Tuning a minibinder against a FAS1 domain-containing protein

The target is a FAS1 domain-containing protein from Betaproteobacteria.

Target sequence: MNTPDNDIVVNAANSPHFTTYSNALRAAGLESAYKGTGPFTVFAPTNDAFEKLPDGALNALLKDKAKLASVLNFHATRGAIYASEMRSHELPSLQGEALAITRSGTDLDTGFSVNGANGSKKEIEASNGIIHGIDTVMMPKG

Starting minibinder: MSRSDRILRAVRRRQRREIRRAMRRYDRLIAAGLKELAHASYEQAQIDLWREYQALRRRLRRAERRAAQ

The two are predicted to dock like this:
């Protein structure tokens, strides 16, 4: 059970669903950034989401630290956005390209997608932000 | 449910209303062509409310620890 007393990095590392995301943050050198004051909202791909990448694609990203950092920063935005407070609109990512959130329900339904990646309802409140699981790795165009 | 949990839940209910107001402001600014201001304004509202909530949560946890001594 993750607690709101731990930052995003610790909570991701402690989750059985986000171990690949946690390793990617470390490989990209982004752990110190995501331990910052925040708040951050991260749309973290689950381990299953990473498994959907073509064979070899994850390894190629892990070898390219700059590109991995860009991809991971594309999965984050500033602010603390709970799923129940999401609506359809755009947010700037930390990478710079836009995150297009699509709400798929009422205020009581936490369904959403981000750039076509579906939310997996694995919301973790951290000391410096919020983690939302998504079912696909998002790739920035640039 | 503890007294602290009830207090935090009540604060979140108010904050949800404030977030909805911030979303309406965001929409007006987008419609006025002020995209950068819309994003900055919405981001600041999120940060301000997050800080308020976390400061209260930390204060309540300190009080609980003192009461347990």
């Amino acid at each position: 059970m993750n607690t709101p007393d731990n930052d995003i990095v610790v909570n991701a590392a402690n989750s059985p669903h986000f171990t690949t995301y946690s390793n990617a943050l470390r490989a990209a050198g982004l752990e110190s950034a995501y331990k910052g004051t925040g708040p951050f909202t991260v749309f973290a791909p689950t381990n299953d989401a990473f498994e959907k990448l073509p064979d070899g694609a994850l390894n190629a990203l892990l070898k390219d630290k700059a590109k991995l950092a860009s991809v991971l920063n594309f999965h984050a935005t500033r602010g603390a956005i709970y799923a129940s407070e999401m609506r359809s609109h755009e947010l700037p990512s930390l990478q710079g390209e836009a995150l297009a959130i699509t709400r798929s329900g009422t205020d009581l339904d936490t369904g959403f997608s981000v750039n076509g990646a579906n939310g997996s309802k694995k919301e973790i409140e951290a000391s410096n932000g919020i983690i939302h699981g998504i079912d696909t790795v998002m790739m920035p165009k640039g | 449910m503890s007294r602290s949990d009830r207090i935090l839940r009540a604060v979140r209910r108010r904050q949800r209303r404030e977030i909805r107001r911030a979303m309406r402001r965001y929409d007006r600014l987008i419609a006025a062509g002020l995209k950068e201001l819309a994003h900055a304004s919405y981001e600041q509202a999120q940060i301000d409310l997050w800080r308020e909530y976390q400061a209260l949560r930390r204060r309540l946890r300190r009080a609980e620890r003192r009461a347990a001594q």

Every structure here is computed, and every verdict on binding is a prediction drawn from a modeled interface, not a measurement.

What happens when the binder's tyrosine 26 goes to histidine and glutamine 54 to valine? Tyr26, on the first helix, rests against the target's His89 and hydrogen-bonds to the backbone of Glu90. Gln54, on the second, hydrogen-bonds to the target's Glu125. Prediction: the mutant ranks worse than the start. Neither new residue keeps a lasting contact, probably because both are too short to reach.

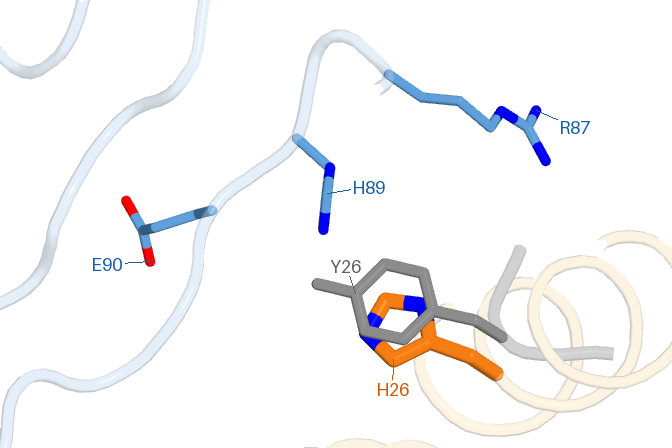
Tyrosine 26 to histidine near the target's Arg87, His89 and Glu90, with the old side chain gray, the new one orange and target residues blue. Here and below, any dashes link polar atoms that lie close in one sampled model; some don't hold up in repeat predictions, and the text doesn't count them.

How does the binder take arginine 16 to glutamine, tyrosine 42 to proline and arginine 57 to alanine? Arg16 lies against the target's Glu85 and Tyr42 against its Leu91, while Arg57 touches its Pro4 and forms a salt bridge with Asp5. Prediction: computed binding goes down sharply. The model finds no reliable placement for the binder. Proline disrupts helices and alanine cannot form a salt bridge, so either could contribute.

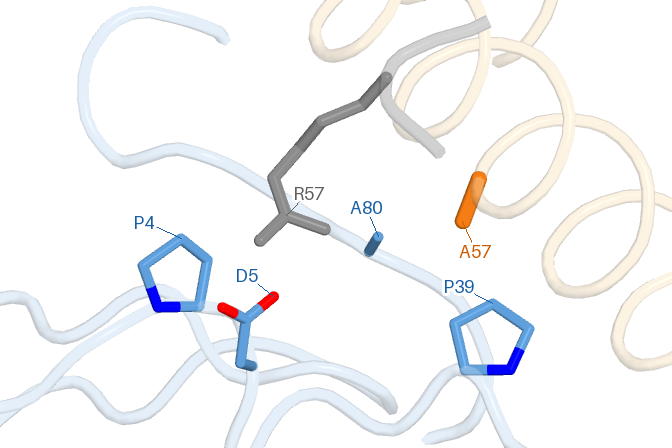
Arginine 57 to alanine, laid onto the earlier design's pose, with the target's Pro4, Asp5, Pro39 and Ala80.

What about arginine 16 to tyrosine with lysine 35 to glycine? The binder's Arg16 meets the target's Glu85, and its Lys35, on the second helix, only grazes the target's Glu90. Prediction: this pair comes out far behind. The docking is too uncertain for contacts to explain why, though glycine may loosen the helix and a bulky ring may fit poorly at 16.

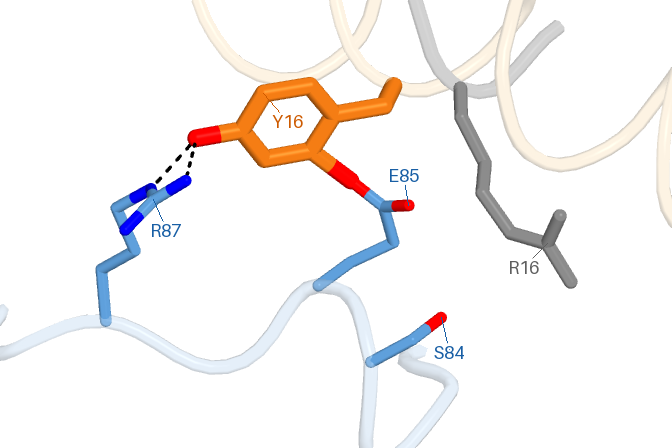
Arginine 16 to tyrosine beside the target's Ser84, Glu85 and Arg87.

How do arginine 12 to valine, histidine 39 to leucine and arginine 57 to histidine fare? The binder's Arg12 leans on the target's Tyr82 and pairs with Glu85. His39 touches the target's Pro92, and Arg57 sits at its Pro4 and Asp5. Prediction: the mutant scores far below the start. No trustworthy bound arrangement emerges. Removing arginines that pair with target acids is a plausible cause, but the swaps cannot be separated.

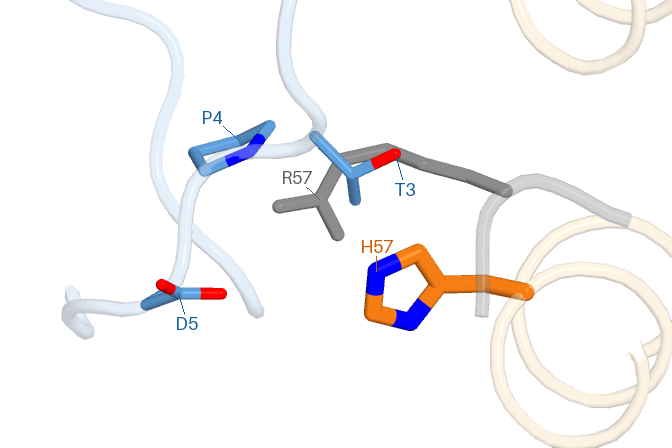
Arginine 57 to histidine near the target's Thr3, Pro4 and Asp5.

What follows from arginine 16 to aspartate and isoleucine 19 to valine? Both residues sit on the binder's first helix, against the target's Glu85. Prediction: the mutant is about level with the start, which remains the running best. Val19 keeps its contact, Asp16 puts a negative charge near Glu85, and the binder's Met23 gains a backbone hydrogen bond to the target's Arg87. That gain may offset the repulsion, and arginine appears dispensable at 16.

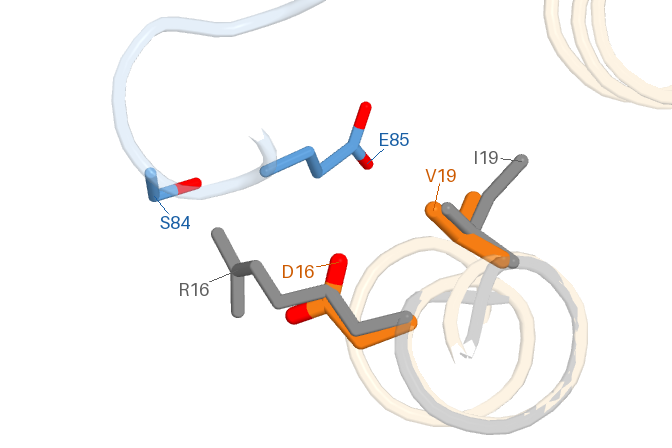
Arginine 16 to aspartate and isoleucine 19 to valine, with the target's Ser84 and Glu85.

What does histidine 39 to tyrosine do alone? The binder's His39, on the second helix, touches only the target's Pro92. Prediction: the mutant ranks better and becomes the running best. Tyr39 lies along the target's strand at Glu90, Leu91 and Pro92 and hydrogen-bonds to Glu90, while the binder's Tyr42 picks up the target's His89. The larger ring with its polar tip seems to suit a strand offering both greasy surface and an acid.

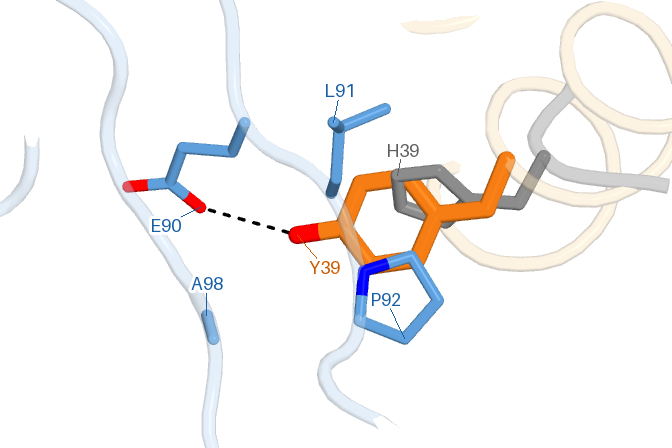
Histidine 39 to tyrosine with the target's Glu90, Leu91, Pro92 and Ala98.

With Tyr39 in place, what about methionine 23 to glutamine and aspartate 27 to glutamate? The binder's Met23 rests on the target's Arg87 and His89, and Asp27 now just brushes Arg87. Prediction: computed binding goes up, and both swaps join the running best. Gln23 keeps methionine's contacts and hydrogen-bonds to the target's Glu85 backbone, while the longer Glu27 hydrogen-bonds to His89. The binder's Lys35 also pairs with the target's Glu90 and Gln46 bonds to its Ala80 backbone, though Tyr42 leaves His89. Long polar side chains likely match this polar patch, but the credit belongs to the pair.

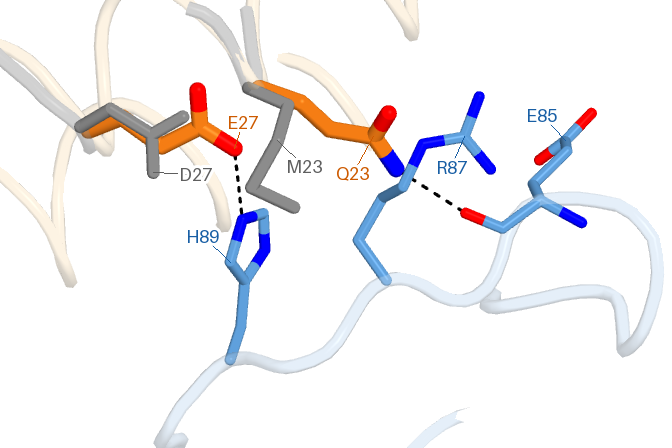
Methionine 23 to glutamine and aspartate 27 to glutamate, with the target's Glu85, Arg87 and His89.

How do arginine 12 to tyrosine and glutamate 27 to leucine compare? The binder's Arg12 holds the target's Tyr82 and Glu85, and Glu27 bonds to its His89. Prediction: the calculation strongly disfavors the mutant. Tyr12 touches the target's Met1 and hydrogen-bonds to Glu85, but offers no charge, and Leu27 has no stable partner. The binder's Gln46 also slips off the target's Ile81. Giving up both charged side chains is the likely cost.

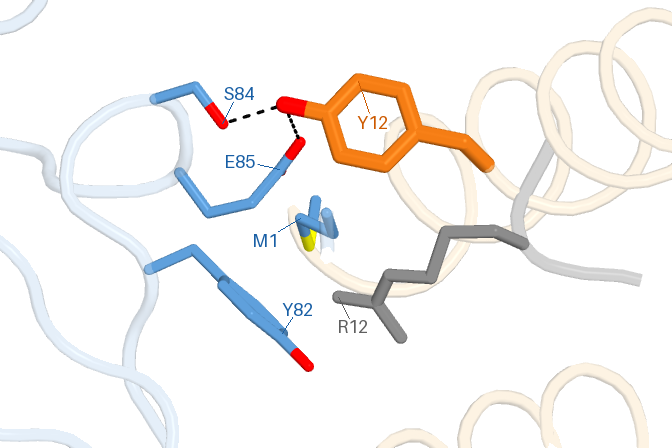
Arginine 12 to tyrosine among the target's Met1, Tyr82, Ser84 and Glu85.

And arginine 12 to proline with isoleucine 19 to methionine? Both binder residues meet the target's Glu85, Arg12 through a salt bridge. Prediction: the mutant ranks far worse than the running best. Pro12 loses touch with the target and Met19 only skims Glu85. The binder's Gln23 trades its bond to the target's Glu85 backbone for one to Ser88, and Glu27 loses its bond to His89. Proline may distort the helix as well as remove the charge.

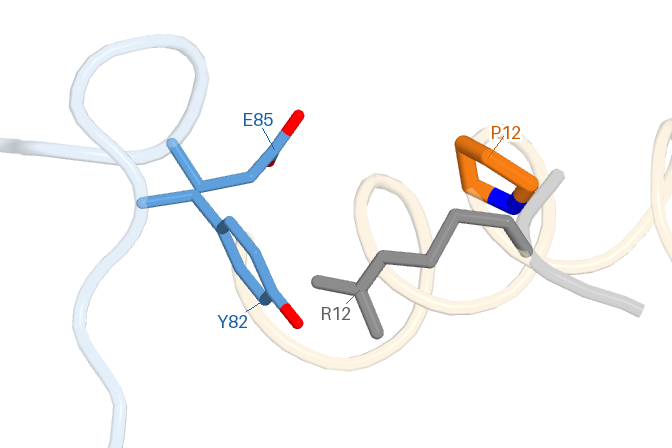
Arginine 12 to proline beside the target's Tyr82 and Glu85.

What if glutamate 27 returns to aspartate and tyrosine 39 goes to aspartate? The binder's Glu27 bonds to the target's His89, and Tyr39 covers its Glu90 through Pro92. Prediction: the mutant comes out behind. Asp27 forms a salt bridge with the target's Arg87 instead, Asp39 touches only Pro92, and the binder's Gln23 and Tyr26 no longer rest on His89. The new bridge apparently cannot repay the lost coverage of the strand.

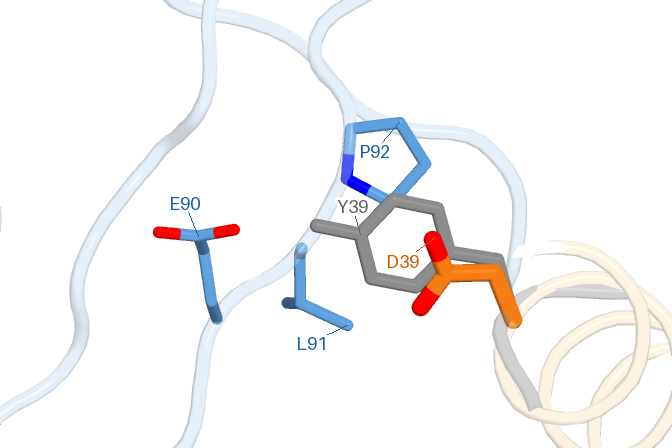
Tyrosine 39 to aspartate with the target's Glu90, Leu91 and Pro92.

What is the effect of tyrosine 42 to methionine by itself? The binder's Tyr42 sits on the second helix against the target's Leu91. Prediction: computed binding falls a long way. Met42 leaves Leu91 and makes only glancing contact with the target's His89. The binder's Gln23 also comes off His89, Glu27 loses its bond there, and Gln46 leaves the target's Gly79. The rigid ring probably braces its neighbors in a way a flexible chain cannot.

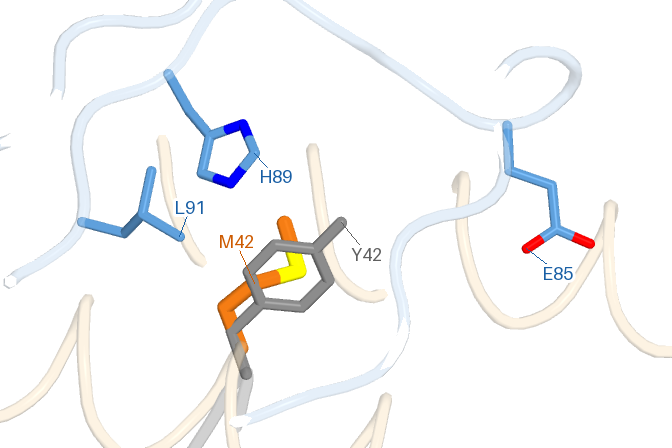
Tyrosine 42 to methionine near the target's Glu85, His89 and Leu91.

What if arginine 12 and arginine 51 each go to asparagine? The binder's Arg12 engages the target's Tyr82 and Glu85, whereas Arg51 hardly reaches its Gly38. Prediction: the mutant scores well below the running best. Neither asparagine holds a contact, and the binder's Glu27 loses its bond to the target's His89. Arg12 had more to lose, making it the likelier cause, although it is not swapped alone.

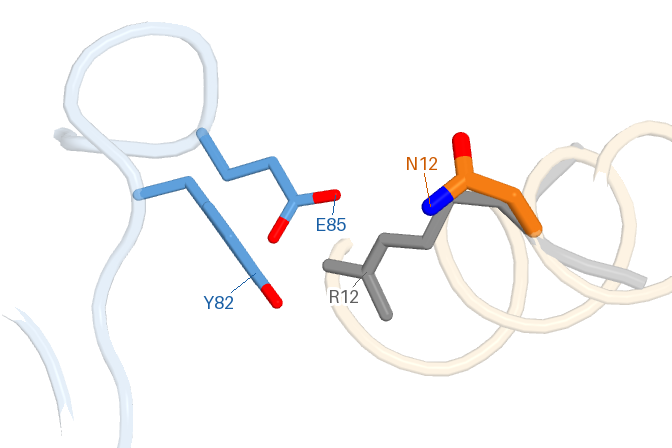
Arginine 12 to asparagine beside the target's Tyr82 and Glu85.

How about arginine 20 to glutamate, arginine 51 to glutamine and arginine 57 to serine? The binder's Arg20 and Arg51 lightly touch the target's Arg87 and Gly38, respectively, while Arg57 meets its Pro4 and Asp5. Prediction: the mutant is disfavored. Glu20 and Gln51 find no lasting partners, and Ser57 hydrogen-bonds to the target's Thr3. The binder's Glu27 gains a salt bridge to the target's Arg87, but the lost bridge to Asp5 may matter more.

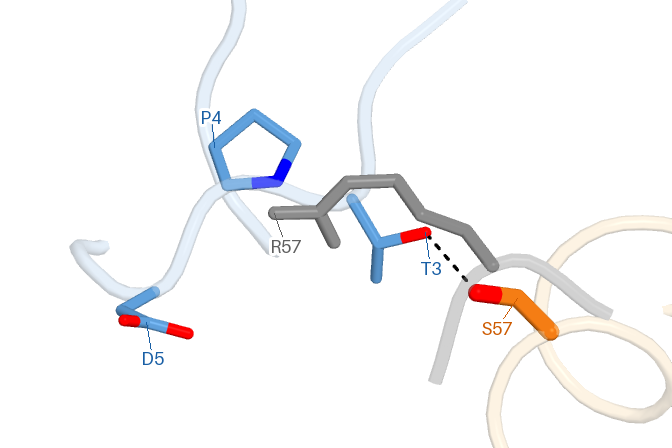
Arginine 57 to serine with the target's Thr3, Pro4 and Asp5.

Where do tyrosine 26 to tryptophan and glutamate 43 to isoleucine lead? The binder's Tyr26 touches the target's His89 and bonds to its Glu90 backbone, and Glu43 lies against its Arg78. Prediction: the pair lands far behind the running best. Trp26 touches His89 and Glu90 without the hydrogen bond, and Ile43 touches Arg78 and the target's Pro92. Hydrogen bonds from the binder's Glu27 and Gln46 disappear too. Extra greasy contact seems a poor substitute for well-placed polar groups.

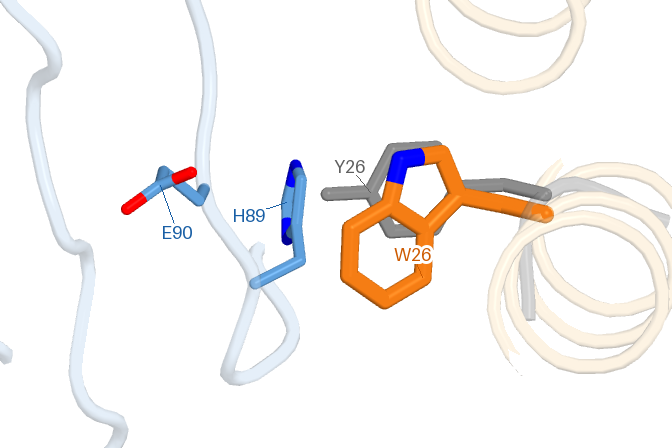
Tyrosine 26 to tryptophan against the target's His89 and Glu90.

What does arginine 61 to lysine change? The binder's Arg61, late in the second helix, forms a salt bridge with the target's Asp5. Prediction: computed binding stays about the same, and the swap is not kept. Lys61 makes the same bridge, so either positive side chain seems to serve. The binder's Arg16 drifts off the target's Glu85 at little apparent cost.

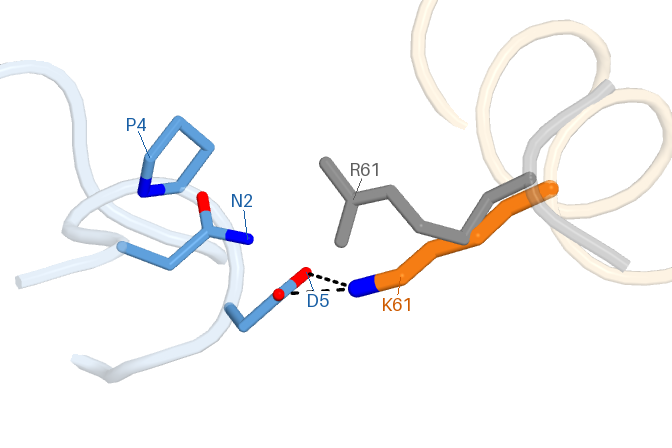
Arginine 61 to lysine near the target's Asn2, Pro4 and Asp5.

What comes of glutamine 15 to asparagine, tryptophan 50 to phenylalanine and glutamine 54 to methionine? The binder's Gln15 has no regular partner. Trp50 sits among the target's Pro39, Ala80, Glu125 and Asn128 through Ile130, and Gln54 bonds to Glu125. Prediction: the mutant comes out ahead, and all three swaps enter the running best. Asn15 stays out of contact. Phe50 nestles against the target's Pro39, Ala80 and Ser127 through Gly129, Met54 lies along Glu125, and the binder's Arg51 gains a hydrogen bond to the target's Gly38 backbone. The smaller ring may seat better, with methionine supplying reach that valine lacked, but no swap is isolated.

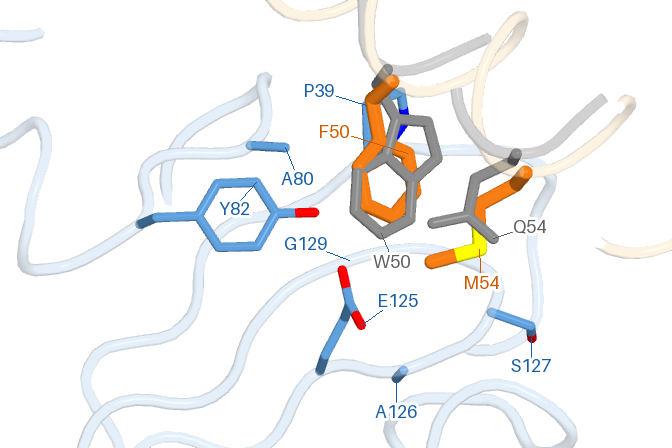
Tryptophan 50 to phenylalanine and glutamine 54 to methionine, with target residues including Pro39, Ala80, Glu125, Ser127 and Gly129.

What if arginine 20 and glutamine 23 each go to aspartate? The binder's Arg20 lies against the target's Arg87, positive beside positive. Gln23 touches the target's Arg87 and His89 and bonds to its Glu85 backbone. Prediction: the mutant ranks worse. Asp20 pairs with Arg87 and Asp23 bonds to His89, but the Glu85 backbone bond goes, as do hydrogen bonds from the binder's Glu27 and Gln46. Better charge matching at one spot seems outweighed by the disturbed network.

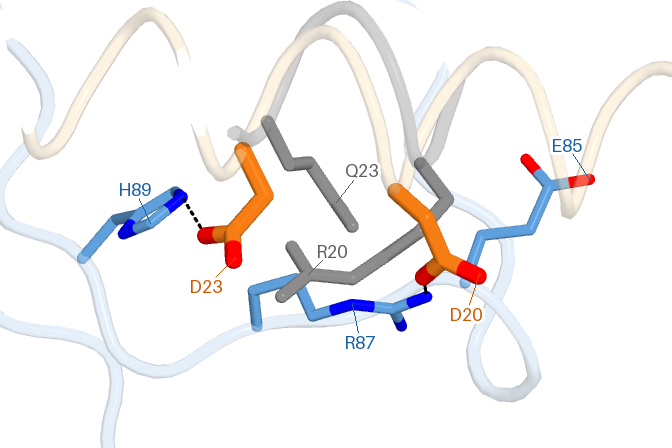
Glutamine 23 to aspartate and arginine 20 to aspartate, with the target's Glu85, Arg87 and His89.

How does glutamate 43 to arginine fare? The binder's Glu43 rests against the target's Arg78. Prediction: the mutant scores below the running best. Arg43 keeps that contact but brings like charges together. The binder's Arg12 switches its salt bridge from the target's Glu85 to Glu125, and Gln23 leaves His89, suggesting that repulsion shifts the binder.

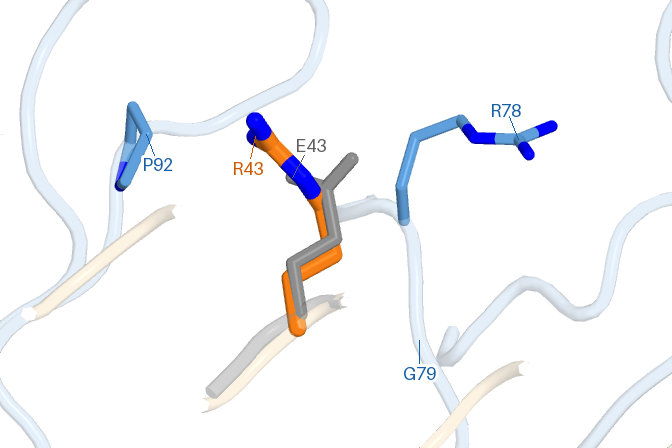
Glutamate 43 to arginine with the target's Arg78, Gly79 and Pro92.

The best design overall carries Asn15, Gln23, Glu27, Tyr39, Phe50 and Met54. It ranks far better than the start in the prediction, and its modeled interface is confident.

Final sequence: MSRSDRILRAVRRRNRREIRRAQRRYERLIAAGLKELAYASYEQAQIDLFREYMALRRRLRRAERRAAQ

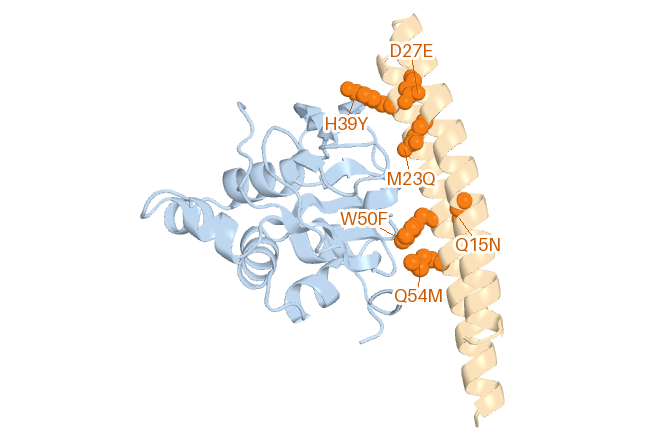
The whole final complex, with the target pale blue, the binder pale orange and side chains that differ from the start as orange spheres.

So what does this target want? The predictions favor tyrosines at binder positions 26, 39 and 42, covering the target's strand from His89 to Pro92. Single swaps support this at 39 and 42. Nearby, they favor long polar side chains, with Gln23 bonding to the target's Glu85 backbone and Glu27 to His89. On the second helix, they favor Phe50 together with Met54 over the target's Pro39, Ala80 and Glu125 region, with Gln46 bonding to the Ala80 backbone.

Among charges, the calculation favors the binder's Arg12 facing the target's Glu85, Arg57 facing Asp5 and Glu43 beside Arg78, though the two arginines are only ever replaced alongside other swaps. Position 61 accepts lysine, and 16 and 19 tolerate some change. The predictions argue against proline or glycine in the helices, a positive charge at 43, shorter side chains on the His89 patch, and trading the hydrogen bonds around that strand for bulk.